Sequential Substitution of a Minibinder against Methionyl-tRNA Formyltransferase

A lone tryptophan, flanked by prolines on an exposed loop, marked the surface of methionyl-tRNA formyltransferase from Legionellales chosen as the binding site. The enzyme attaches a formyl group to the initiator methionyl-tRNA in bacteria. The binder was a helical protein of 68 residues. All structures and binding outcomes described here were computed with a structure prediction model; none was measured.

Target sequence: MFTMKIVFAGTPEFTLPCLNALIDSAHHLAAVYTQPDRPAGRGRKLQPSAVKSWALTHQIPVYQPENFKSDEAVAELAALKPDIMVVIAYGLILPKKVLSLPRLGCINVHASLLPRWRGASPIQQAVLHGDKETGVTIMQMDAGMDTGDMLVKRSCPVYPEDTAASLHDRLAQLAAGPLLETLELLAKDQAKPEKQDNALVSYAPKIKKEDAAINWHRSAVEIAQQVAAFNPWPIAYTQAGDDLLRIYKVQIVEPTFTAEPGTIMALDKKGMLVATADRALLVEQIQFPGSKAMTVADWLNAGRSQLQVNMVLR

Starting design: SRAEDFLEFLDELDDDEFDDFLSEIWEYDFSFIRLIRNFRNGDGSNAEENREELKEFLREEYGFSDDE

A model of the two together, with the target as the first chain:
Amino acid sequence: MFTMKIVFAGTPEFTLPCLNALIDSAHHLAAVYTQPDRPAGRGRKLQPSAVKSWALTHQIPVYQPENFKSDEAVAELAALKPDIMVVIAYGLILPKKVLSLPRLGCINVHASLLPRWRGASPIQQAVLHGDKETGVTIMQMDAGMDTGDMLVKRSCPVYPEDTAASLHDRLAQLAAGPLLETLELLAKDQAKPEKQDNALVSYAPKIKKEDAAINWHRSAVEIAQQVAAFNPWPIAYTQAGDDLLRIYKVQIVEPTFTAEPGTIMALDKKGMLVATADRALLVEQIQFPGSKAMTVADWLNAGRSQLQVNMVLR
Amino acid sequence: SRAEDFLEFLDELDDDEFDDFLSEIWEYDFSFIRLIRNFRNGDGSNAEENREELKEFLREEYGFSDDE
């Protein structure tokens, strides 16, 4: 068995199953790198990353440089003498001198089957586009954004009931196995890097709040995927009169009559039925401004009047 | 406690401030976002459960102490 000295770099919750796998492995997790603590809202206390909190609990040394432009930050990493650096959603640019610093370089865990969904939002894009399959790719890092050679892939299904949150949790758990497999292959000099096919590249840009605005002139399938992809953030929304109405859950149904897209066709205990370009969506869970999210049934029981049959959502 | 102070902070935000706060959370902190949203905006029938779930998450995952 080959034991390697690993330096880990990452910031969000997605990384935690891989960290747990690393600390339970025969390898030596020497340190974690994570982004600096940042303010929680307006002047509130600094919030540590999930990785920092995990490392403190496990008594792993934590490094939080602002960037790797300074010679001091690079020298600090060099002094650790890592065999390899594992990078997952770290959020800082690693310059070439850092990428080549570990004996075996730097590897990345990416939450897609590369070259599909390069970029910041691979999990949301898989749901948004109705992919039936996704996975994780372990790759050798280079200077580009998710452009390096692929080392190991592991696929999983995307289920019809998935949201971005449920797929995230499945992918985070999935990643630990192929990460450990890749480390074993690299330790034995048995990895077989595969170049990404540029003809198959697609991009997953950072999600913005405006992306969650519902266009009812799209198909029921497209809107249902949007609702699922933006749970838990930013949450798909529509204009209902003067209010921005958040929509948390929908089902696709075949309507018995047609109406202009956005028309509330029915409103009862089963939900709010809204016309789309082709079929209808039964909206089941909603949230008005200033209120809690609730089922449409509960909203009706509260005696509210912001929604009515034949109203047009925009 | 530090957890209780954070829950009070979340309750003080208006909807626009809350959305801005959520946009500042690390991109793949989806459990954190979901628990915060459940606490602040979730179904009222589960309010106490949502409150306790977020507090436990803060203690276990972020080391929030009752002593602080």

The tryptophan was Trp233, between Pro232 and Pro234. Beside it lay a largely nonpolar hollow containing Pro12, Phe14, Ala89 and Ile123, with His168 at its edge. Basic residues, among them Arg42, Lys45, Lys209 and Arg246, surrounded these features, while Glu13 and Asp169 supplied negative charge. The starting design was rich in acidic residues and placed its second and third helices, with the loop between them, over the hollow and the tryptophan. Each design below was compared with the parent sequence, meaning the best design up to that point.

1. The first substitution was E61V, on the fourth helix of the binder. Glu61 had made only slight contact with the target's Leu16 and Ser53. Once E61V was made, the interaction with the target was predicted to be strengthened, and the variant became the parent sequence. Val61 touched Ala50 as well as Leu16 and Ser53, though still lightly. A nonpolar side chain probably suited Leu16 and Ala50 better than a charged one.

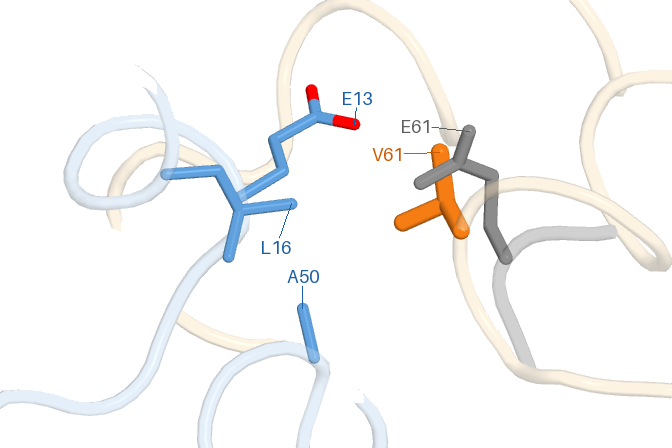
Close-up of E61V, with the old side chain in gray, the new one in orange and the target's Glu13, Leu16 and Ala50 in blue. In every panel, a dashed line is a polar contact in that particular model; some don't hold up in repeat predictions, and the text doesn't count them.

2. The next design combined N41Y + Y62L. Asn41, at the end of the third helix, had used its side chain to hydrogen-bond the backbone of the target's Ala293. Tyr62, on the fourth helix, had lain against Ser49 and Ala50, while its backbone hydrogen-bonded Ser53. By the model's reckoning, the variant was about as good a binder as the parent sequence, which was retained. Tyr41 packed against Gln287 and kept a backbone-to-backbone hydrogen bond with Ala293; Leu62 kept Ala50 and the bond to Ser53. The preserved backbone bonds may explain the small net effect.

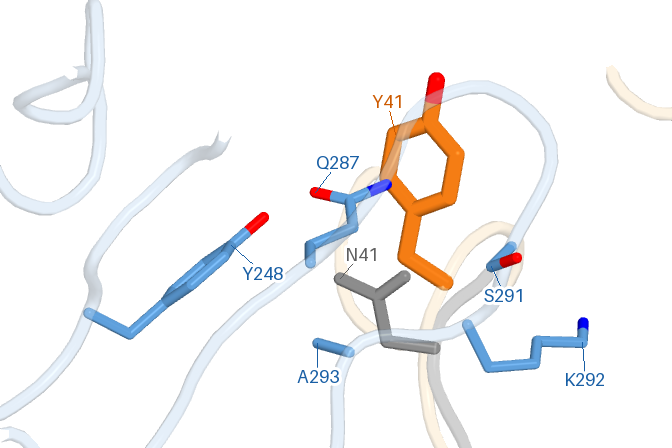
Close-up of N41Y with the target's Tyr248, Gln287, Ser291, Lys292 and Ala293.

3. Four substitutions were made together: L22E + E27R + D29L + R40F. Leu22, on the second helix, had touched Trp233 lightly, and Glu27, in the following loop, had grazed Pro12 and Ala120. Asp29, also in that loop, had packed against Pro12 and hydrogen-bonded the backbone of Glu13. Arg40, on the third helix, had brushed Lys292. Relative to the parent sequence, the combination was predicted to weaken the association with the target severely, and it was discarded. The model no longer placed the binder reliably, so there were no new contacts to interpret and the four effects could not be separated.

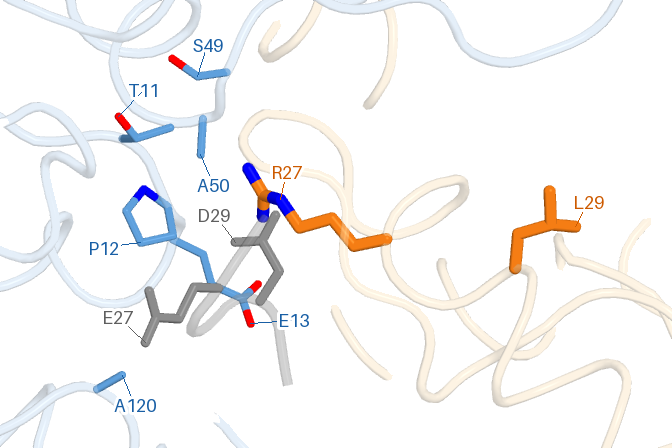
Close-up of E27R and D29L, with the variant laid onto the earlier design's pose, near the target's Thr11, Pro12, Glu13, Ser49, Ala50 and Ala120.

4. This design carried R34F + F64D. Arg34, on the third helix, had packed against Pro232, and Phe64, in the C-terminal loop, had lightly touched Gln47. The predicted effect on binding was strongly detrimental, and the parent sequence was kept. Again no dependable placement was obtained. Loss of the positive charge at position 34, near the target's Asp169, may have contributed, but the two substitutions were not tested apart.

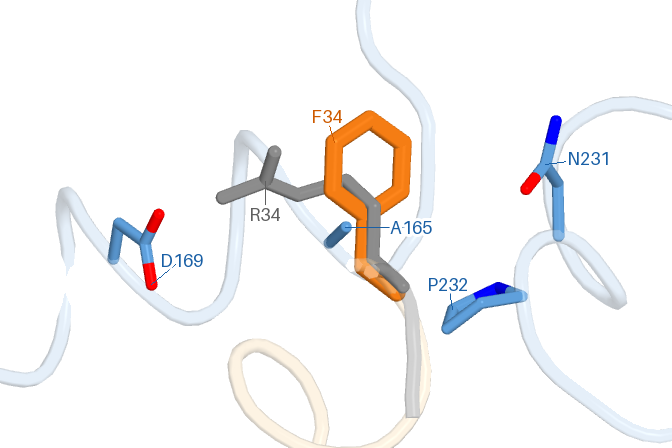
Close-up of R34F with the target's Ala165, Asp169, Asn231 and Pro232.

5. D15R was then tested alone. Asp15, on the second helix, had hydrogen-bonded the backbone of Gly290 through its side chain. Once D15R was made, the interaction with the target was predicted to be undermined, and the substitution was not carried forward. Arg15 packed against Pro289 and Gly290 but did not restore the hydrogen bond, whose loss is the likeliest reason.

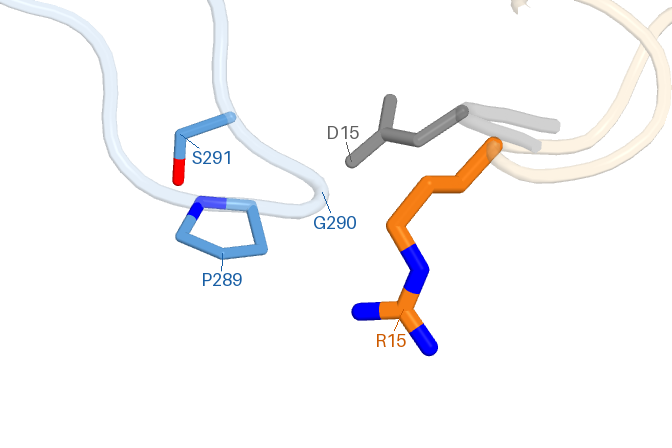
Close-up of D15R with the target's Pro289, Gly290 and Ser291.

6. Four substitutions followed: S23E + D43F + G44A + Y62L. Ser23, on the second helix, had touched Trp233 slightly. Asp43 and Gly44, in the loop after the third helix, had made no lasting contact. Tyr62 had packed on Ser49 and Ala50, with its backbone bonded to Ser53. By the model's reckoning, the variant was a stronger binder than the parent sequence, and all four were carried forward. Phe43 now packed against Gln285, Ala293, Met294 and Thr295, Glu23 lay against Trp233, and Ala44 touched Lys292 lightly. Leu62 kept Ala50 and the Ser53 bond. The large nonpolar surface of Phe43 was a plausible source of the gain, although no variant isolated it.

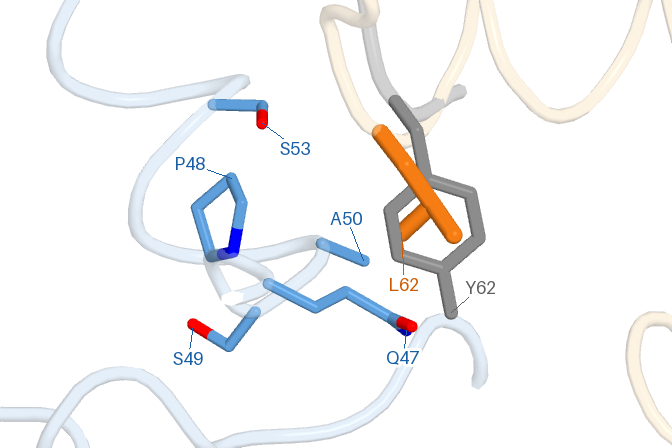
Close-up of Y62L with the target's Gln47, Pro48, Ser49, Ala50 and Ser53.

7. The next combination was Y28H + F30N + R34D + E68Q. Tyr28, in the loop before the third helix, had filled the hollow against Pro12, Phe14, Ala89 and Ile123, with its backbone bonded to His168. Phe30, at the start of that helix, had packed on Gln124, Ala164, Ala165 and His168. Arg34 had rested on Pro232, and Glu68, near the C-terminus, had no stable partner. Relative to the parent sequence, the combination was predicted to weaken the association drastically, and it was discarded. The model found no trustworthy placement. More polar side chains at positions 28 and 30 probably suited this nonpolar surface poorly, but no single substitution could be blamed.

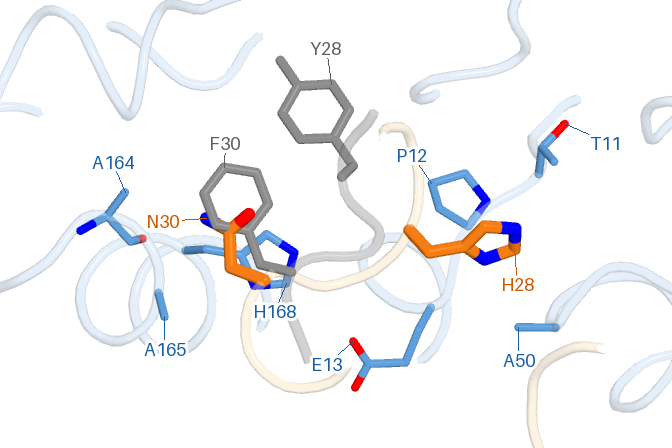
Close-up of Y28H and F30N, with the variant laid onto the earlier design's pose, near the target's Thr11, Pro12, Glu13, Ala50, Ala164, Ala165 and His168.

8. N41Y was examined alone in the new parent sequence. Asn41 had packed against Gln287 and shared a backbone-to-backbone hydrogen bond with Ala293. The predicted effect on binding was close to neutral, and the parent sequence stood. Tyr41 kept both contacts, which probably accounts for the result.

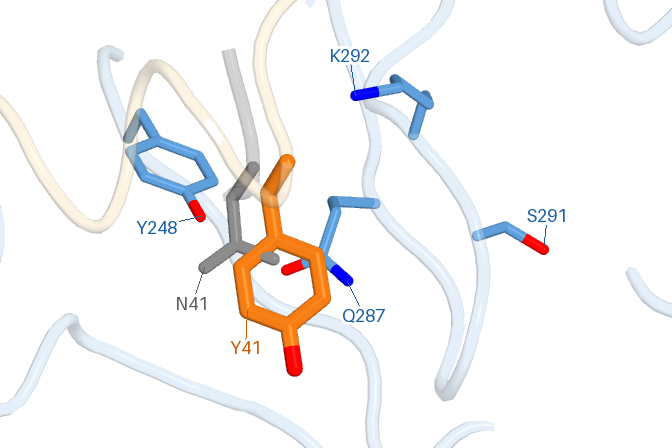
Close-up of N41Y with the target's Tyr248, Gln287, Ser291 and Lys292.

9. This design joined E12D + F30L. Glu12, on the first helix, had formed a salt bridge with Arg42, and Phe30 had packed on Gln124, Ala164, Ala165 and His168. Once E12D + F30L was made, the interaction with the target was predicted to be strengthened, and both substitutions were carried forward. Asp12 kept the salt bridge, while Leu30 met Ala164, His168 and Pro232. Leucine may have fitted this nonpolar surface better than the bulkier phenylalanine, but the separate contributions remained unknown.

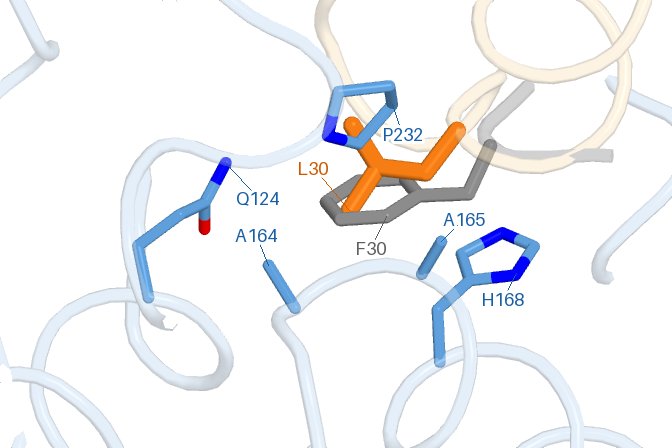
Close-up of F30L with the target's Gln124, Ala164, Ala165, His168 and Pro232.

10. L22A + W26F reduced two side chains near Trp233. Leu22 had packed on that residue, and Trp26, in the loop after the second helix, had covered Gln124, Lys206, Ile207 and Trp233. By the model's reckoning, the variant was about as good a binder as the parent sequence, which was kept. Ala22 still met Trp233, whereas Phe26 had no lasting contact. Asn41 gained a side-chain hydrogen bond to the backbone of Ser291, which may have offset part of the loss.

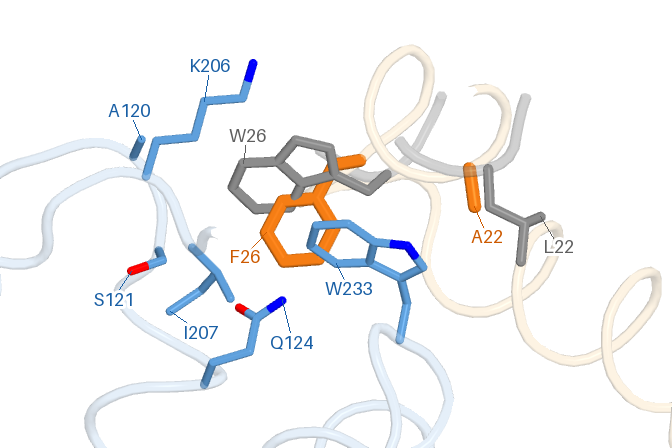
Close-up of W26F and L22A with the target's Ala120, Ser121, Gln124, Lys206, Ile207 and Trp233.

11. Y28L was tested alone. Tyr28 had packed on Pro12, Phe14 and Ala89, with its backbone bonded to His168. Relative to the parent sequence, the substitution was predicted to leave the association with the target essentially unaltered, and it was not adopted. Leu28 contacted Pro12, Phe14 and Ile123 and kept the backbone bond. Another nonpolar side chain apparently served the hollow about equally well.

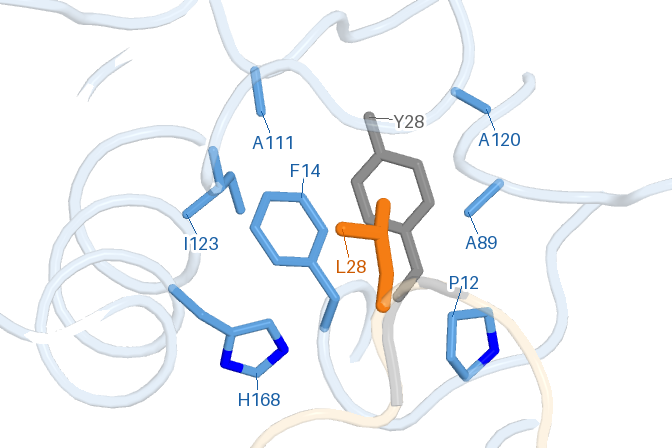
Close-up of Y28L with the target's Pro12, Phe14, Ala89, Ala111, Ala120, Ile123 and His168.

12. V61I enlarged the side chain introduced earlier on the fourth helix. Val61 had lightly touched Glu13, Leu16, Ala50 and Ser53. The predicted effect on binding was roughly neutral, and valine was retained. Ile61 packed more firmly on Leu16, but the nonpolar character of the position was unchanged, which may be why little shifted.

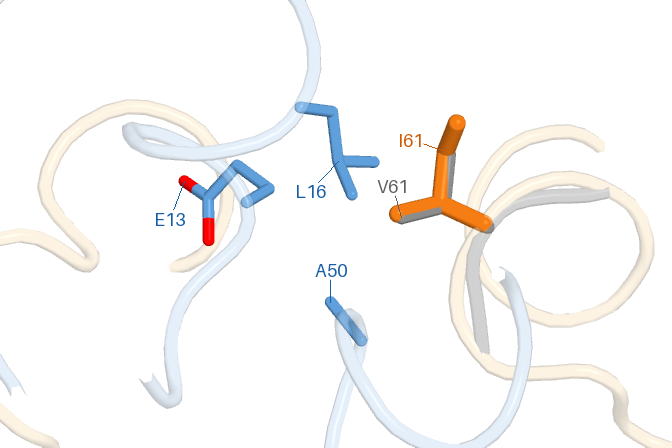
Close-up of V61I with the target's Glu13, Leu16 and Ala50.

13. W26F + Y28L brought together two substitutions already seen in separate designs. Trp26 had packed on Gln124, Lys206, Ile207 and Trp233; Tyr28 had occupied the hollow beside Pro12, Phe14 and Ala89. Once both were made, the interaction with the target was predicted to be severely undermined, and the parent sequence was kept. No reliable placement remained. Since Y28L alone, and W26F beside L22A, had each been tolerated, the loss of two large aromatic surfaces together was the probable cause.

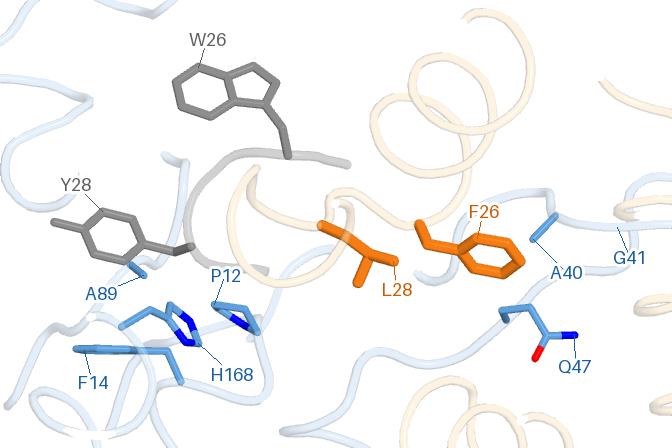
Close-up of Y28L and W26F, with the variant laid onto the earlier design's pose, near the target's Pro12, Phe14, Ala40, Gly41, Gln47, Ala89 and His168.

14. D5E + E68M altered both ends of the binder. Asp5, on the first helix, had slightly touched Arg42, and Glu68 had hydrogen-bonded Lys45 through its backbone. By the model's reckoning, the variant was about as good a binder as the parent sequence, which was retained. Glu5 formed a salt bridge with Lys45, while Met68 lost its contact; one change may have balanced the other.

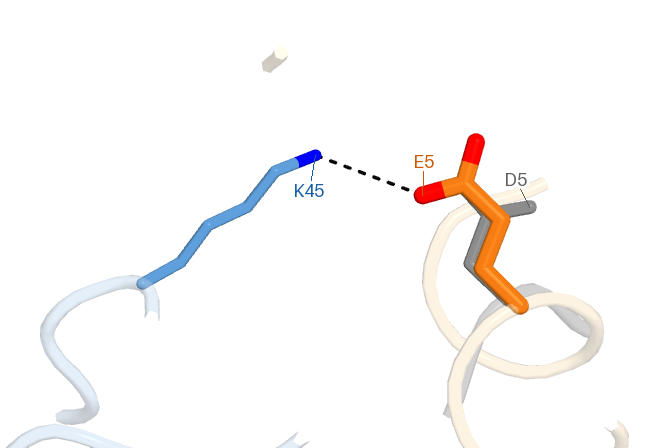
Close-up of D5E with the target's Lys45.

15. The last design carried R40K + F64M. Arg40 had hydrogen-bonded Lys292 through its backbone, and Phe64 had packed on Gln47. Relative to the parent sequence, the pair was predicted not to alter the association appreciably, and it was not adopted. Lys40 and Met64 kept these respective contacts, consistent with the small effect.

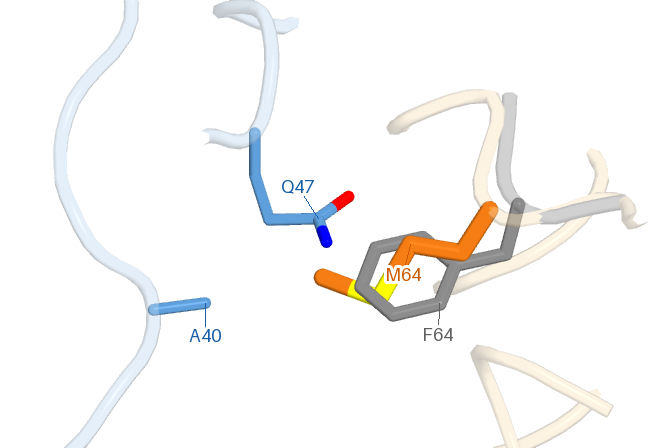
Close-up of F64M with the target's Ala40 and Gln47.

The best design overall was therefore the E12D + F30L variant, which also carried E61V, S23E, D43F, G44A and Y62L. It was predicted to bind far better than the starting design.

Final design: SRAEDFLEFLDDLDDDEFDDFLEEIWEYDLSFIRLIRNFRNGFASNAEENREELKEFLREVLGFSDDE

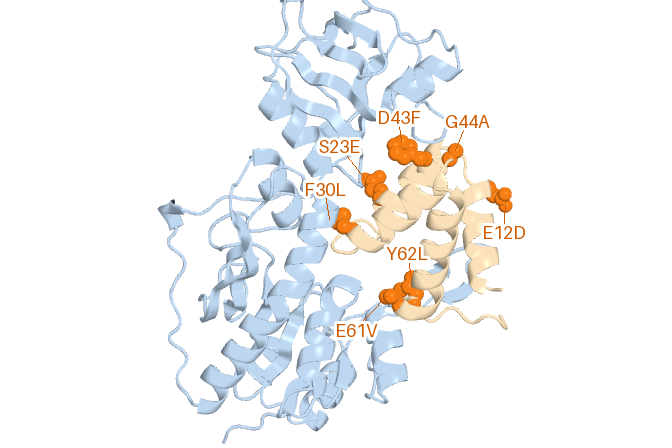
The whole final complex, with the target in pale blue, the binder in pale orange and the side chains that differ from the start as orange spheres.

Taken together, the predictions favored a binder that covered the hollow and Trp233 with nonpolar side chains and met the basic rim with acids. Position 28 accepted tyrosine or leucine, but leucine failed when Trp26 was also reduced to phenylalanine, so at least one large aromatic residue seemed necessary there. Leucine at position 30 and phenylalanine at 43 were favored, though both arrived in combinations. Position 61 suited valine or isoleucine rather than glutamate. At position 15, aspartate was clearly preferred to arginine for its bond to Gly290. Acids at positions 8 and 12 paired with Arg42, at 19 with Arg246, and at 20 and 23 with Lys209. Arg34, which paired with Asp169 in the final design, appeared worth keeping, since both designs that lost it failed, albeit alongside other substitutions. Positions 41 and 64 were more permissive: asparagine or tyrosine served at the first, phenylalanine or methionine at the second. The changes to avoid were polar replacements in the hollow, simultaneous trimming of positions 26 and 28, and reversal of the charge at position 15.